Student: The target is a DUF6848 domain-containing protein: MENQNDDFLMPEKIQTEIEKKVKELKDSDPKLKRVFPILVEGDEDEGEKPYYIGYFKQPPFPAFSKYLSLSQKDQAGAMRELAKDCFIDGDKELIKDDSLFIYGLMPHLAKIIEMRKGRLVNLSNAGK

The starting minibinder is: SLTEAEREARRANKQRQFNELARQARDHVKAHPKRKEKVLRAFRENADFFVGMFPDVFTKEEFLRAVTEVIDQ

Where do they meet?

Tutor: The binder's first two helices lie against a mostly helical site. Its Ala25, His28, Val39, Ala42 and Phe43 surround target Tyr103, while its Asn46, Phe49 and Phe50 cover target Pro107. Polar contacts reach the target's backbone around Ser71 to Gln75 and its acidic loop of Asp43, Glu46 and Glu48. All structures and binding effects here are computed, not measured.

Student: The first trial puts glutamate in place of the binder's Leu21, methionine in place of His32, aspartate in place of Arg35 and asparagine in place of Phe49. What happens?

Tutor: Predicted affinity decreases, and no reliable pose emerges. Arg35 pairs with the target's acidic loop, which aspartate would probably repel, but any of the four swaps could contribute.

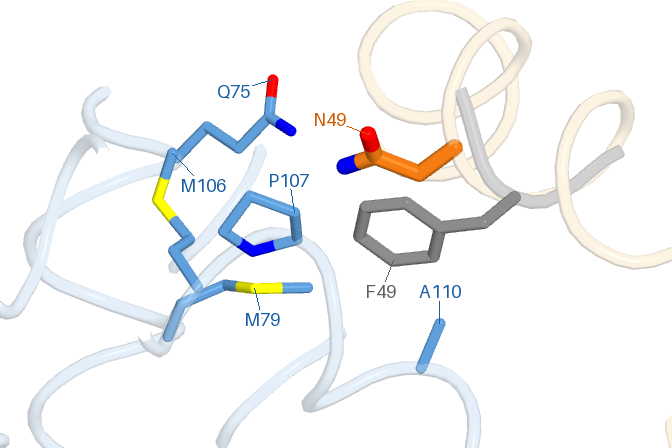
Asparagine (orange) in place of Phe49 (gray), with target Met79, Met106 and Pro107 in blue. The close-ups each come from a single predicted structure, whose polar contacts are dashed; the text counts only contacts that most of the models share.

Student: And serine in place of Met53?

Tutor: Predicted binding is weaker. Methionine rests against target Gln75 and Met106, and serine may be too short to follow, though its placement is uncertain.

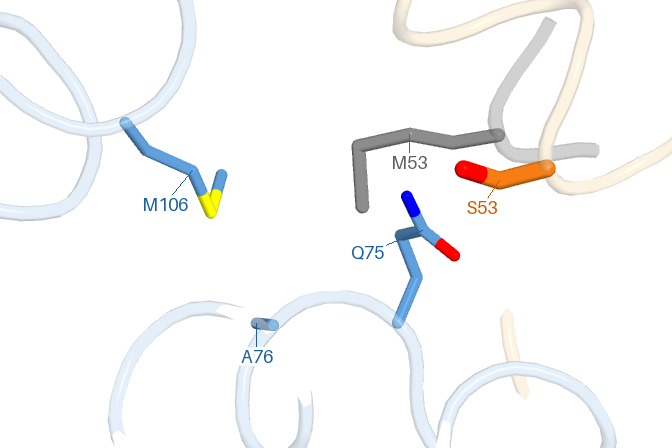
Serine in place of Met53, near target Gln75 and Met106.

Student: Tyrosine in place of Arg35, with tryptophan in place of Asn46?

Tutor: The pair is predicted to be damaging. Tyrosine cannot form arginine's salt bridges, and tryptophan might crowd target Pro107, but there is no dependable structure to check either idea.

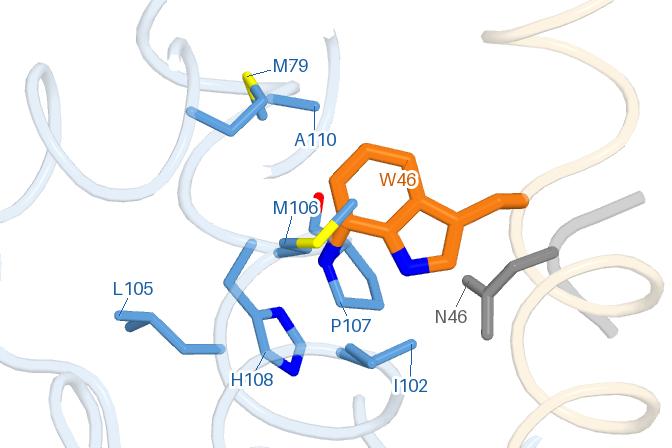
Tryptophan in place of Asn46, near target Met106 and Pro107.

Student: What about phenylalanine in place of Leu21?

Tutor: Predicted affinity hardly moves. The ring packs against target Ile102, which leucine only grazes, while binder Phe49 loses target Met79. The starting design remains the incumbent, the best so far.

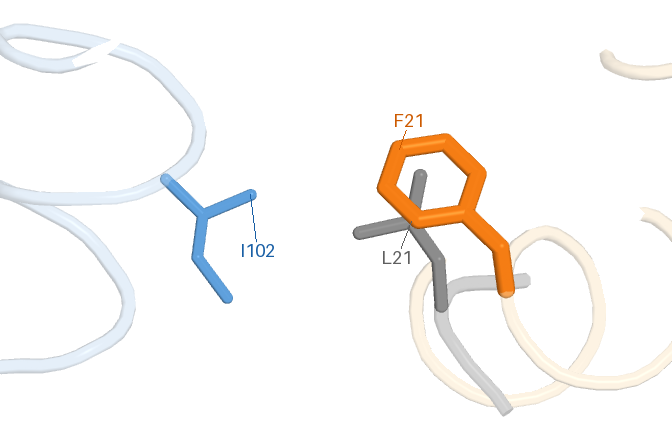
Phenylalanine in place of Leu21, beside target Ile102.

Student: Arginine in place of Lys14?

Tutor: It is predicted to be tolerated, but is not kept. Lysine's hydrogen bond to the backbone of target Ser71 disappears without replacement, suggesting that it contributes little.

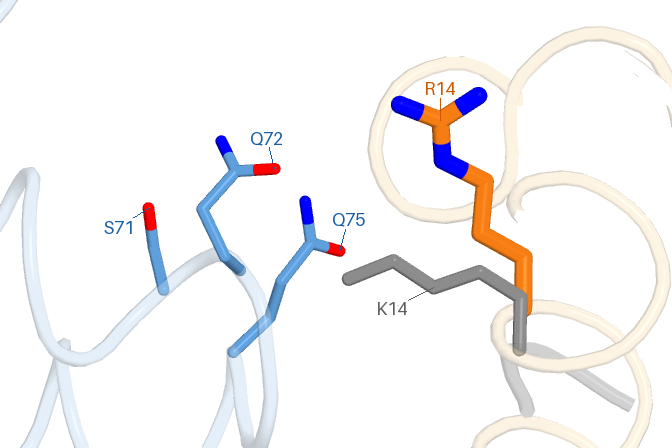
Arginine in place of Lys14, near target Ser71, Gln72 and Gln75.

Student: Lysine in place of Gln24, plus glutamate in place of Asn46?

Tutor: By the score this ties with the incumbent, which stays. Glutamate keeps asparagine's contact with target Pro107. Lysine approaches the like-charged target Arg80, perhaps offsetting a new hydrogen bond from binder Arg16 to the backbone of target Lys73.

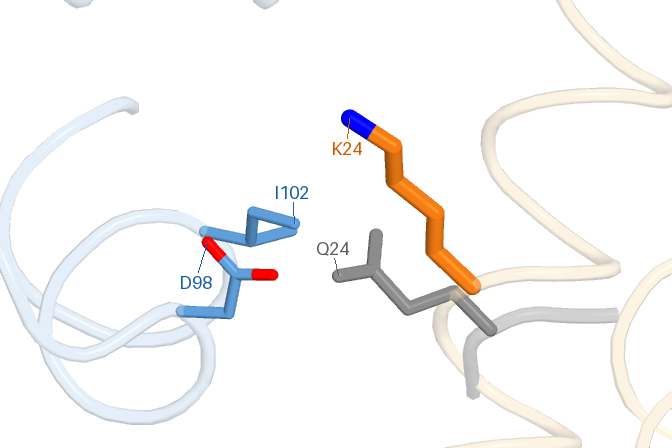
Lysine in place of Gln24, near target Asp98 and Ile102.

Student: Tryptophan in place of Gln24, with methionine in place of Phe43?

Tutor: This is expected to be a weaker binder. Gln24 only brushes the target, whereas Phe43 leans on target Tyr103. Losing that aromatic pairing may matter, but the swaps are not separated and the pose is unresolved.

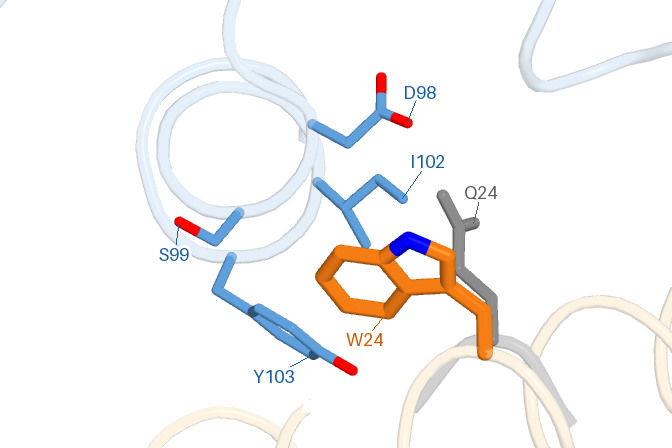
Tryptophan in place of Gln24, near target Ile102 and Tyr103.

Student: Isoleucine in place of Val67?

Tutor: Predicted binding is essentially unchanged, so valine stays. Neither side chain, on the third helix, steadily touches the target.

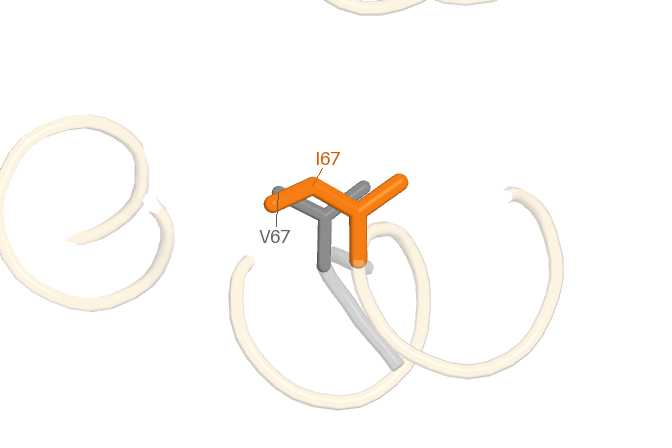
Isoleucine in place of Val67, with no target residue close enough to draw.

Student: Tyrosine in place of Phe50?

Tutor: Predicted affinity increases, making this the incumbent. The ring still covers target Pro107 and gains a hydrogen bond to the backbone of target Ile102. The added hydroxyl probably supplies a polar anchor without sacrificing packing.

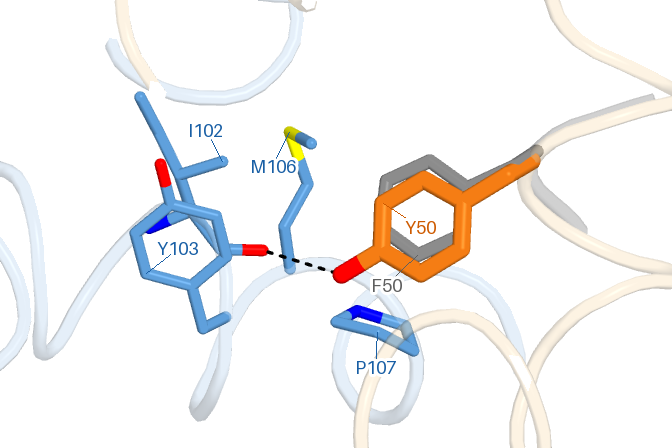
Tyrosine in place of Phe50, near target Ile102 and Pro107.

Student: How does valine in place of Phe49 fare?

Tutor: It is inferior by the score, with no trustworthy pose. Phenylalanine spans target Met79, Met106, Pro107 and Ala110. Valine branches close to the backbone, which may suit this helical position poorly.

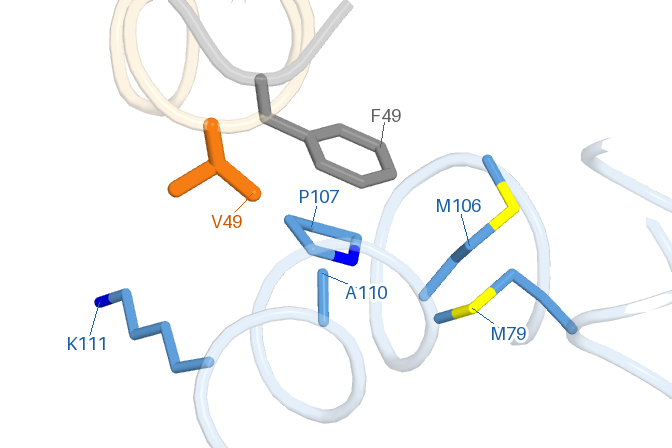
Valine in place of Phe49, near target Met79, Met106 and Pro107.

Student: Suppose we have tyrosine in place of Arg10, glutamine in place of Lys14, phenylalanine in place of Asn46 and leucine in place of Phe49?

Tutor: Predicted binding is much weaker. Arg10 has no steady target contact, but the other swaps disturb partners of target Ser71 and Pro107. Without a credible pose, the cause stays open.

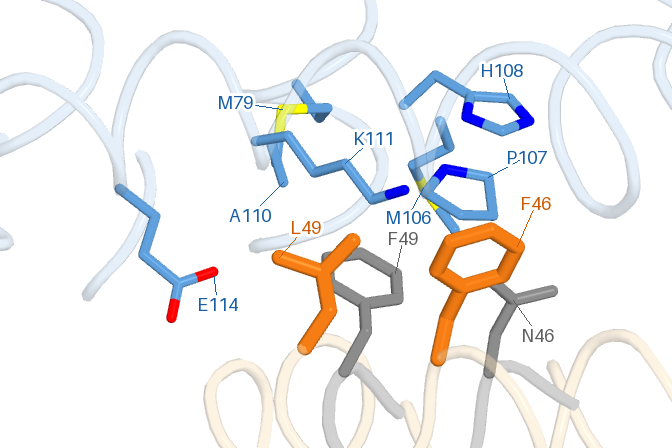
Leucine in place of Phe49 and phenylalanine in place of Asn46, near target Pro107 and Ala110.

Student: Histidine in place of Asn46?

Tutor: That is predicted to be tolerated, and the incumbent stands. Histidine touches target Pro107 as asparagine does, while some contacts with the acidic loop lapse at little apparent cost.

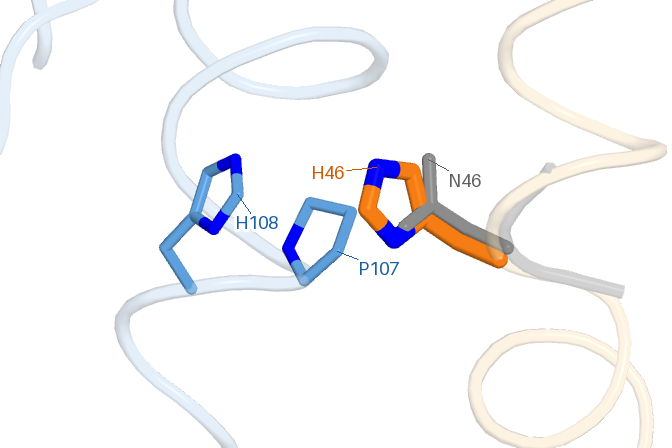
Histidine in place of Asn46, beside target Pro107 and His108.

Student: Serine in place of both Asn13 and Ala25?

Tutor: Predicted affinity increases sharply, and both swaps join the incumbent. Ala25 hydrogen-bonds to target Tyr103 through its backbone; serine keeps the packing and offers a side-chain hydroxyl for that bond. Position 13 loses its bond to the backbone of target Gln72. Ser25 is thus a plausible contributor, but this trial cannot divide the credit.

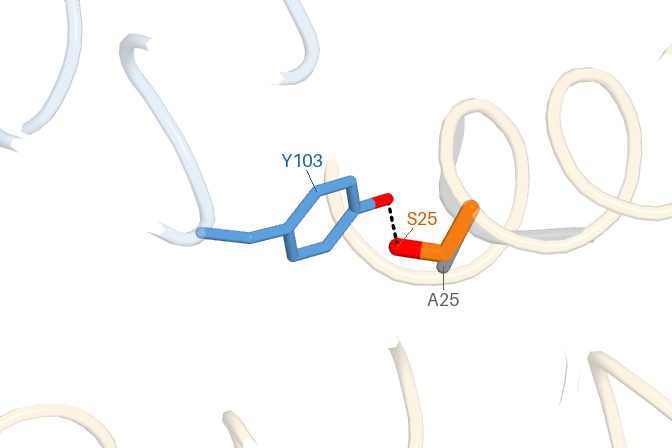
Serine in place of Ala25, beside target Tyr103.

Student: Tyrosine in place of His28?

Tutor: The design is expected to be a weaker binder. Tyrosine keeps histidine's contact with target Ser99 and adds target Tyr103, while binder His32 stops packing against target Glu46. These contacts do not clearly explain the decline.

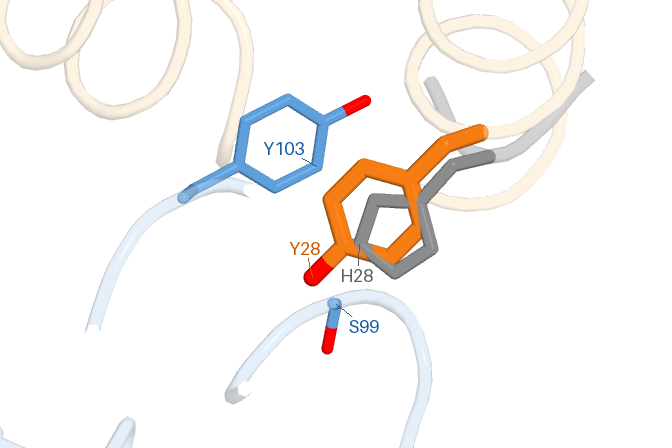
Tyrosine in place of His28, near target Ser99 and Tyr103.

Student: Asparagine in place of Gln17, together with valine in place of Phe49?

Tutor: Predicted affinity decreases steeply. Asparagine keeps a backbone bond to target Gln75 but trades target Lys73 for Ser71, which binder Lys14 loses. Valine reaches target Pro107 and Lys111, leaving both methionines. It is already unfavorable alone, so asparagine's share is unclear.

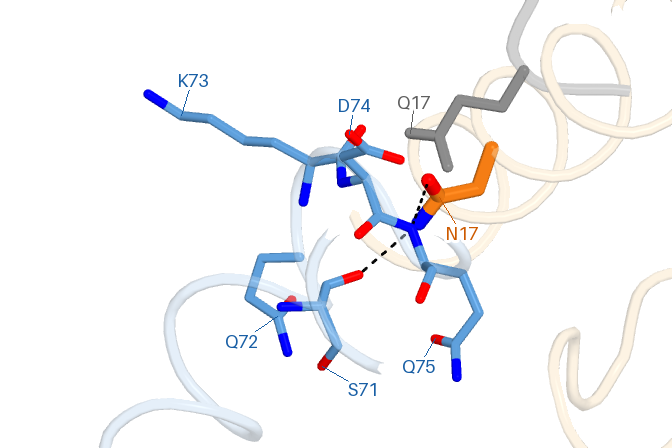
Asparagine in place of Gln17, along target Ser71 to Gln75.

Student: What of arginine in place of Gln15, histidine in place of Asn46, and alanine in place of both Phe49 and Val51?

Tutor: This is superior by the score, and all four enter the incumbent. Ala49 retains only target Pro107, which His46 also touches, but binder Met53 now reaches target Met79. Binder Lys14 and Gln17 gain hydrogen bonds to target Gln75 and the Gln72 backbone, respectively. Positions 15 and 51 make no steady target contact. Helix-friendly alanine may let the interface resettle, though no single swap can claim the gain.

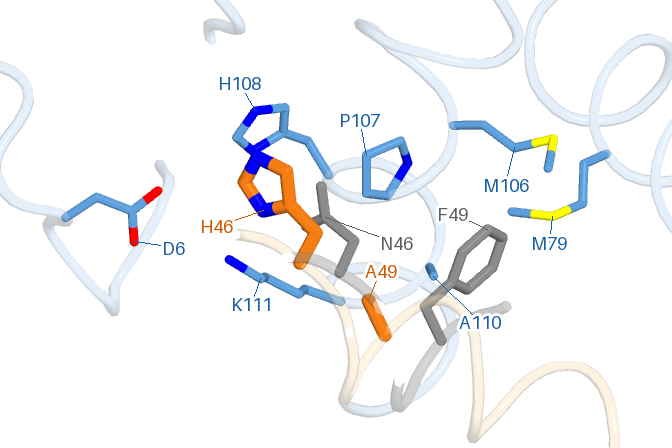
Alanine in place of Phe49 and histidine in place of Asn46, near target Met79 and Pro107.

Student: Glutamine in place of Lys14, arginine in place of Gln24, alanine in place of Ser25 and tyrosine in place of His28?

Tutor: Together they are predicted to be very damaging. Hydrogen bonds to target Ser71, Gln75 and Tyr103 vanish, arginine sits near the positive target Arg80, and Tyr28 repeats an unfavorable swap. Several costs probably add up.

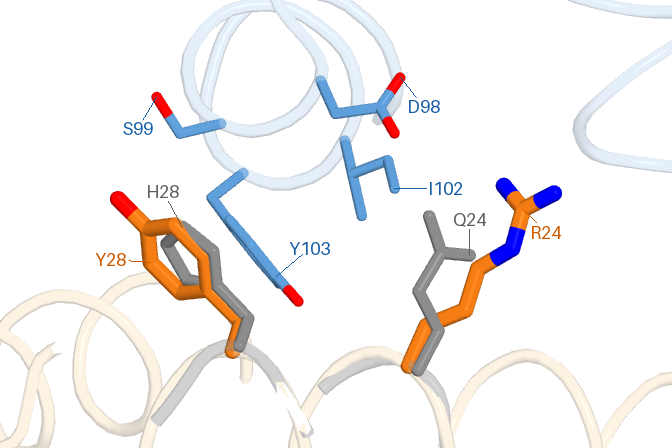
Tyrosine in place of His28 and arginine in place of Gln24, near target Ser99, Ile102 and Tyr103.

Student: Asparagine in place of Lys38, with leucine in place of Tyr50?

Tutor: Predicted binding is far weaker, and the pose is uncertain. Lys38 merely skims target Gly42 and Asp43. Leucine cannot reproduce tyrosine's bond to target Ile102, a plausible cost that this pair does not isolate.

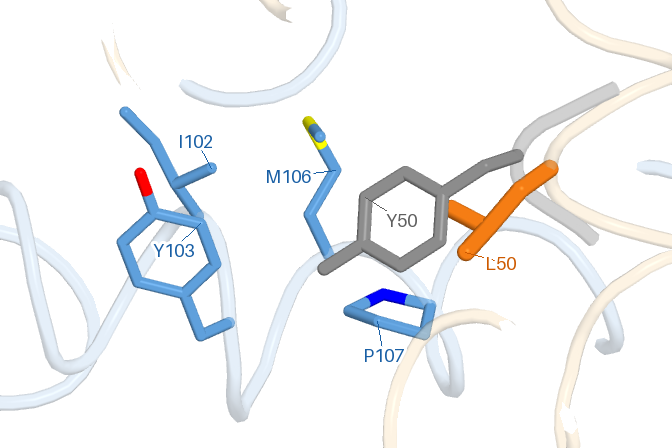
Leucine in place of Tyr50, near target Ile102, Met106 and Pro107.

Student: Glutamine in place of Ser13?

Tutor: It is inferior by the score. In the incumbent, Ser13 now bonds to the backbone of target Gln72. Glutamine keeps that bond and adds packing, but binder Lys14 and Gln17 lose their bonds to target Gln75, and binder Glu45 nears the like-charged target Asp7. The longer side chain may shift its neighbors.

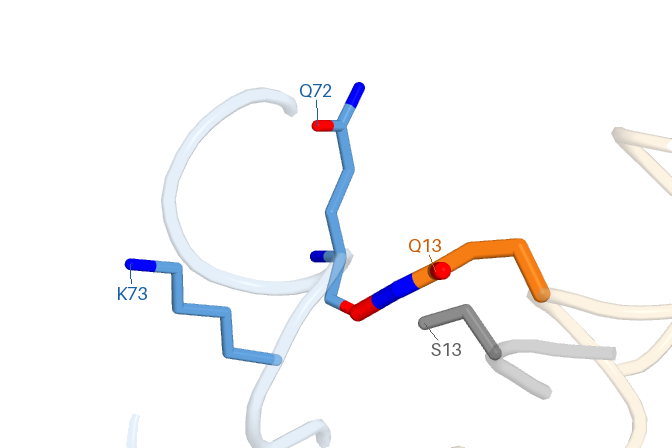
Glutamine in place of Ser13, beside target Gln72 and Lys73.

Student: Which design comes out best overall?

Tutor: The incumbent carrying Ser13, Arg15, Ser25, His46, Ala49, Tyr50 and Ala51. Its interface is confidently modelled, and it is expected to be a much stronger binder than the start.

Its sequence is: SLTEAEREARRASKRRQFNELARQSRDHVKAHPKRKEKVLRAFREHADAYAGMFPDVFTKEEFLRAVTEVIDQ

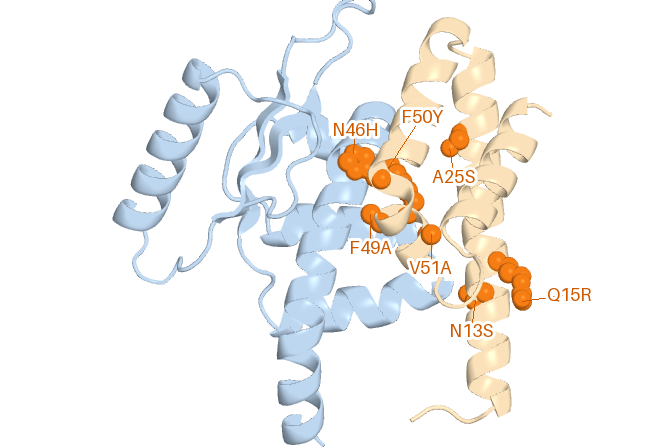
The final complex, with the target pale blue, the binder pale orange and changed side chains as orange spheres.

Student: So what does this target want from a binder?

Tutor: The predictions favor enclosing target Tyr103 with binder His28, Val39, Ala42 and Phe43, plus a small hydrogen-bonding side chain at 25. Tyrosine at 50 is the clearest single gain, covering target Pro107 while bonding to nearby backbone. Long, nonpolar Met53 suits the target's methionines, positive Arg35 complements its acidic loop, and polar Ser13, Lys14 and Gln17 meet its stretch from Ser71 to Gln75.

They disfavor serine at binder position 53, tyrosine at 28, glutamine at 13 and valine at 49, although alanine fits at 49 alongside its companion swaps. Overall, they favor well-placed hydrogen bonds within existing packing over extra bulk.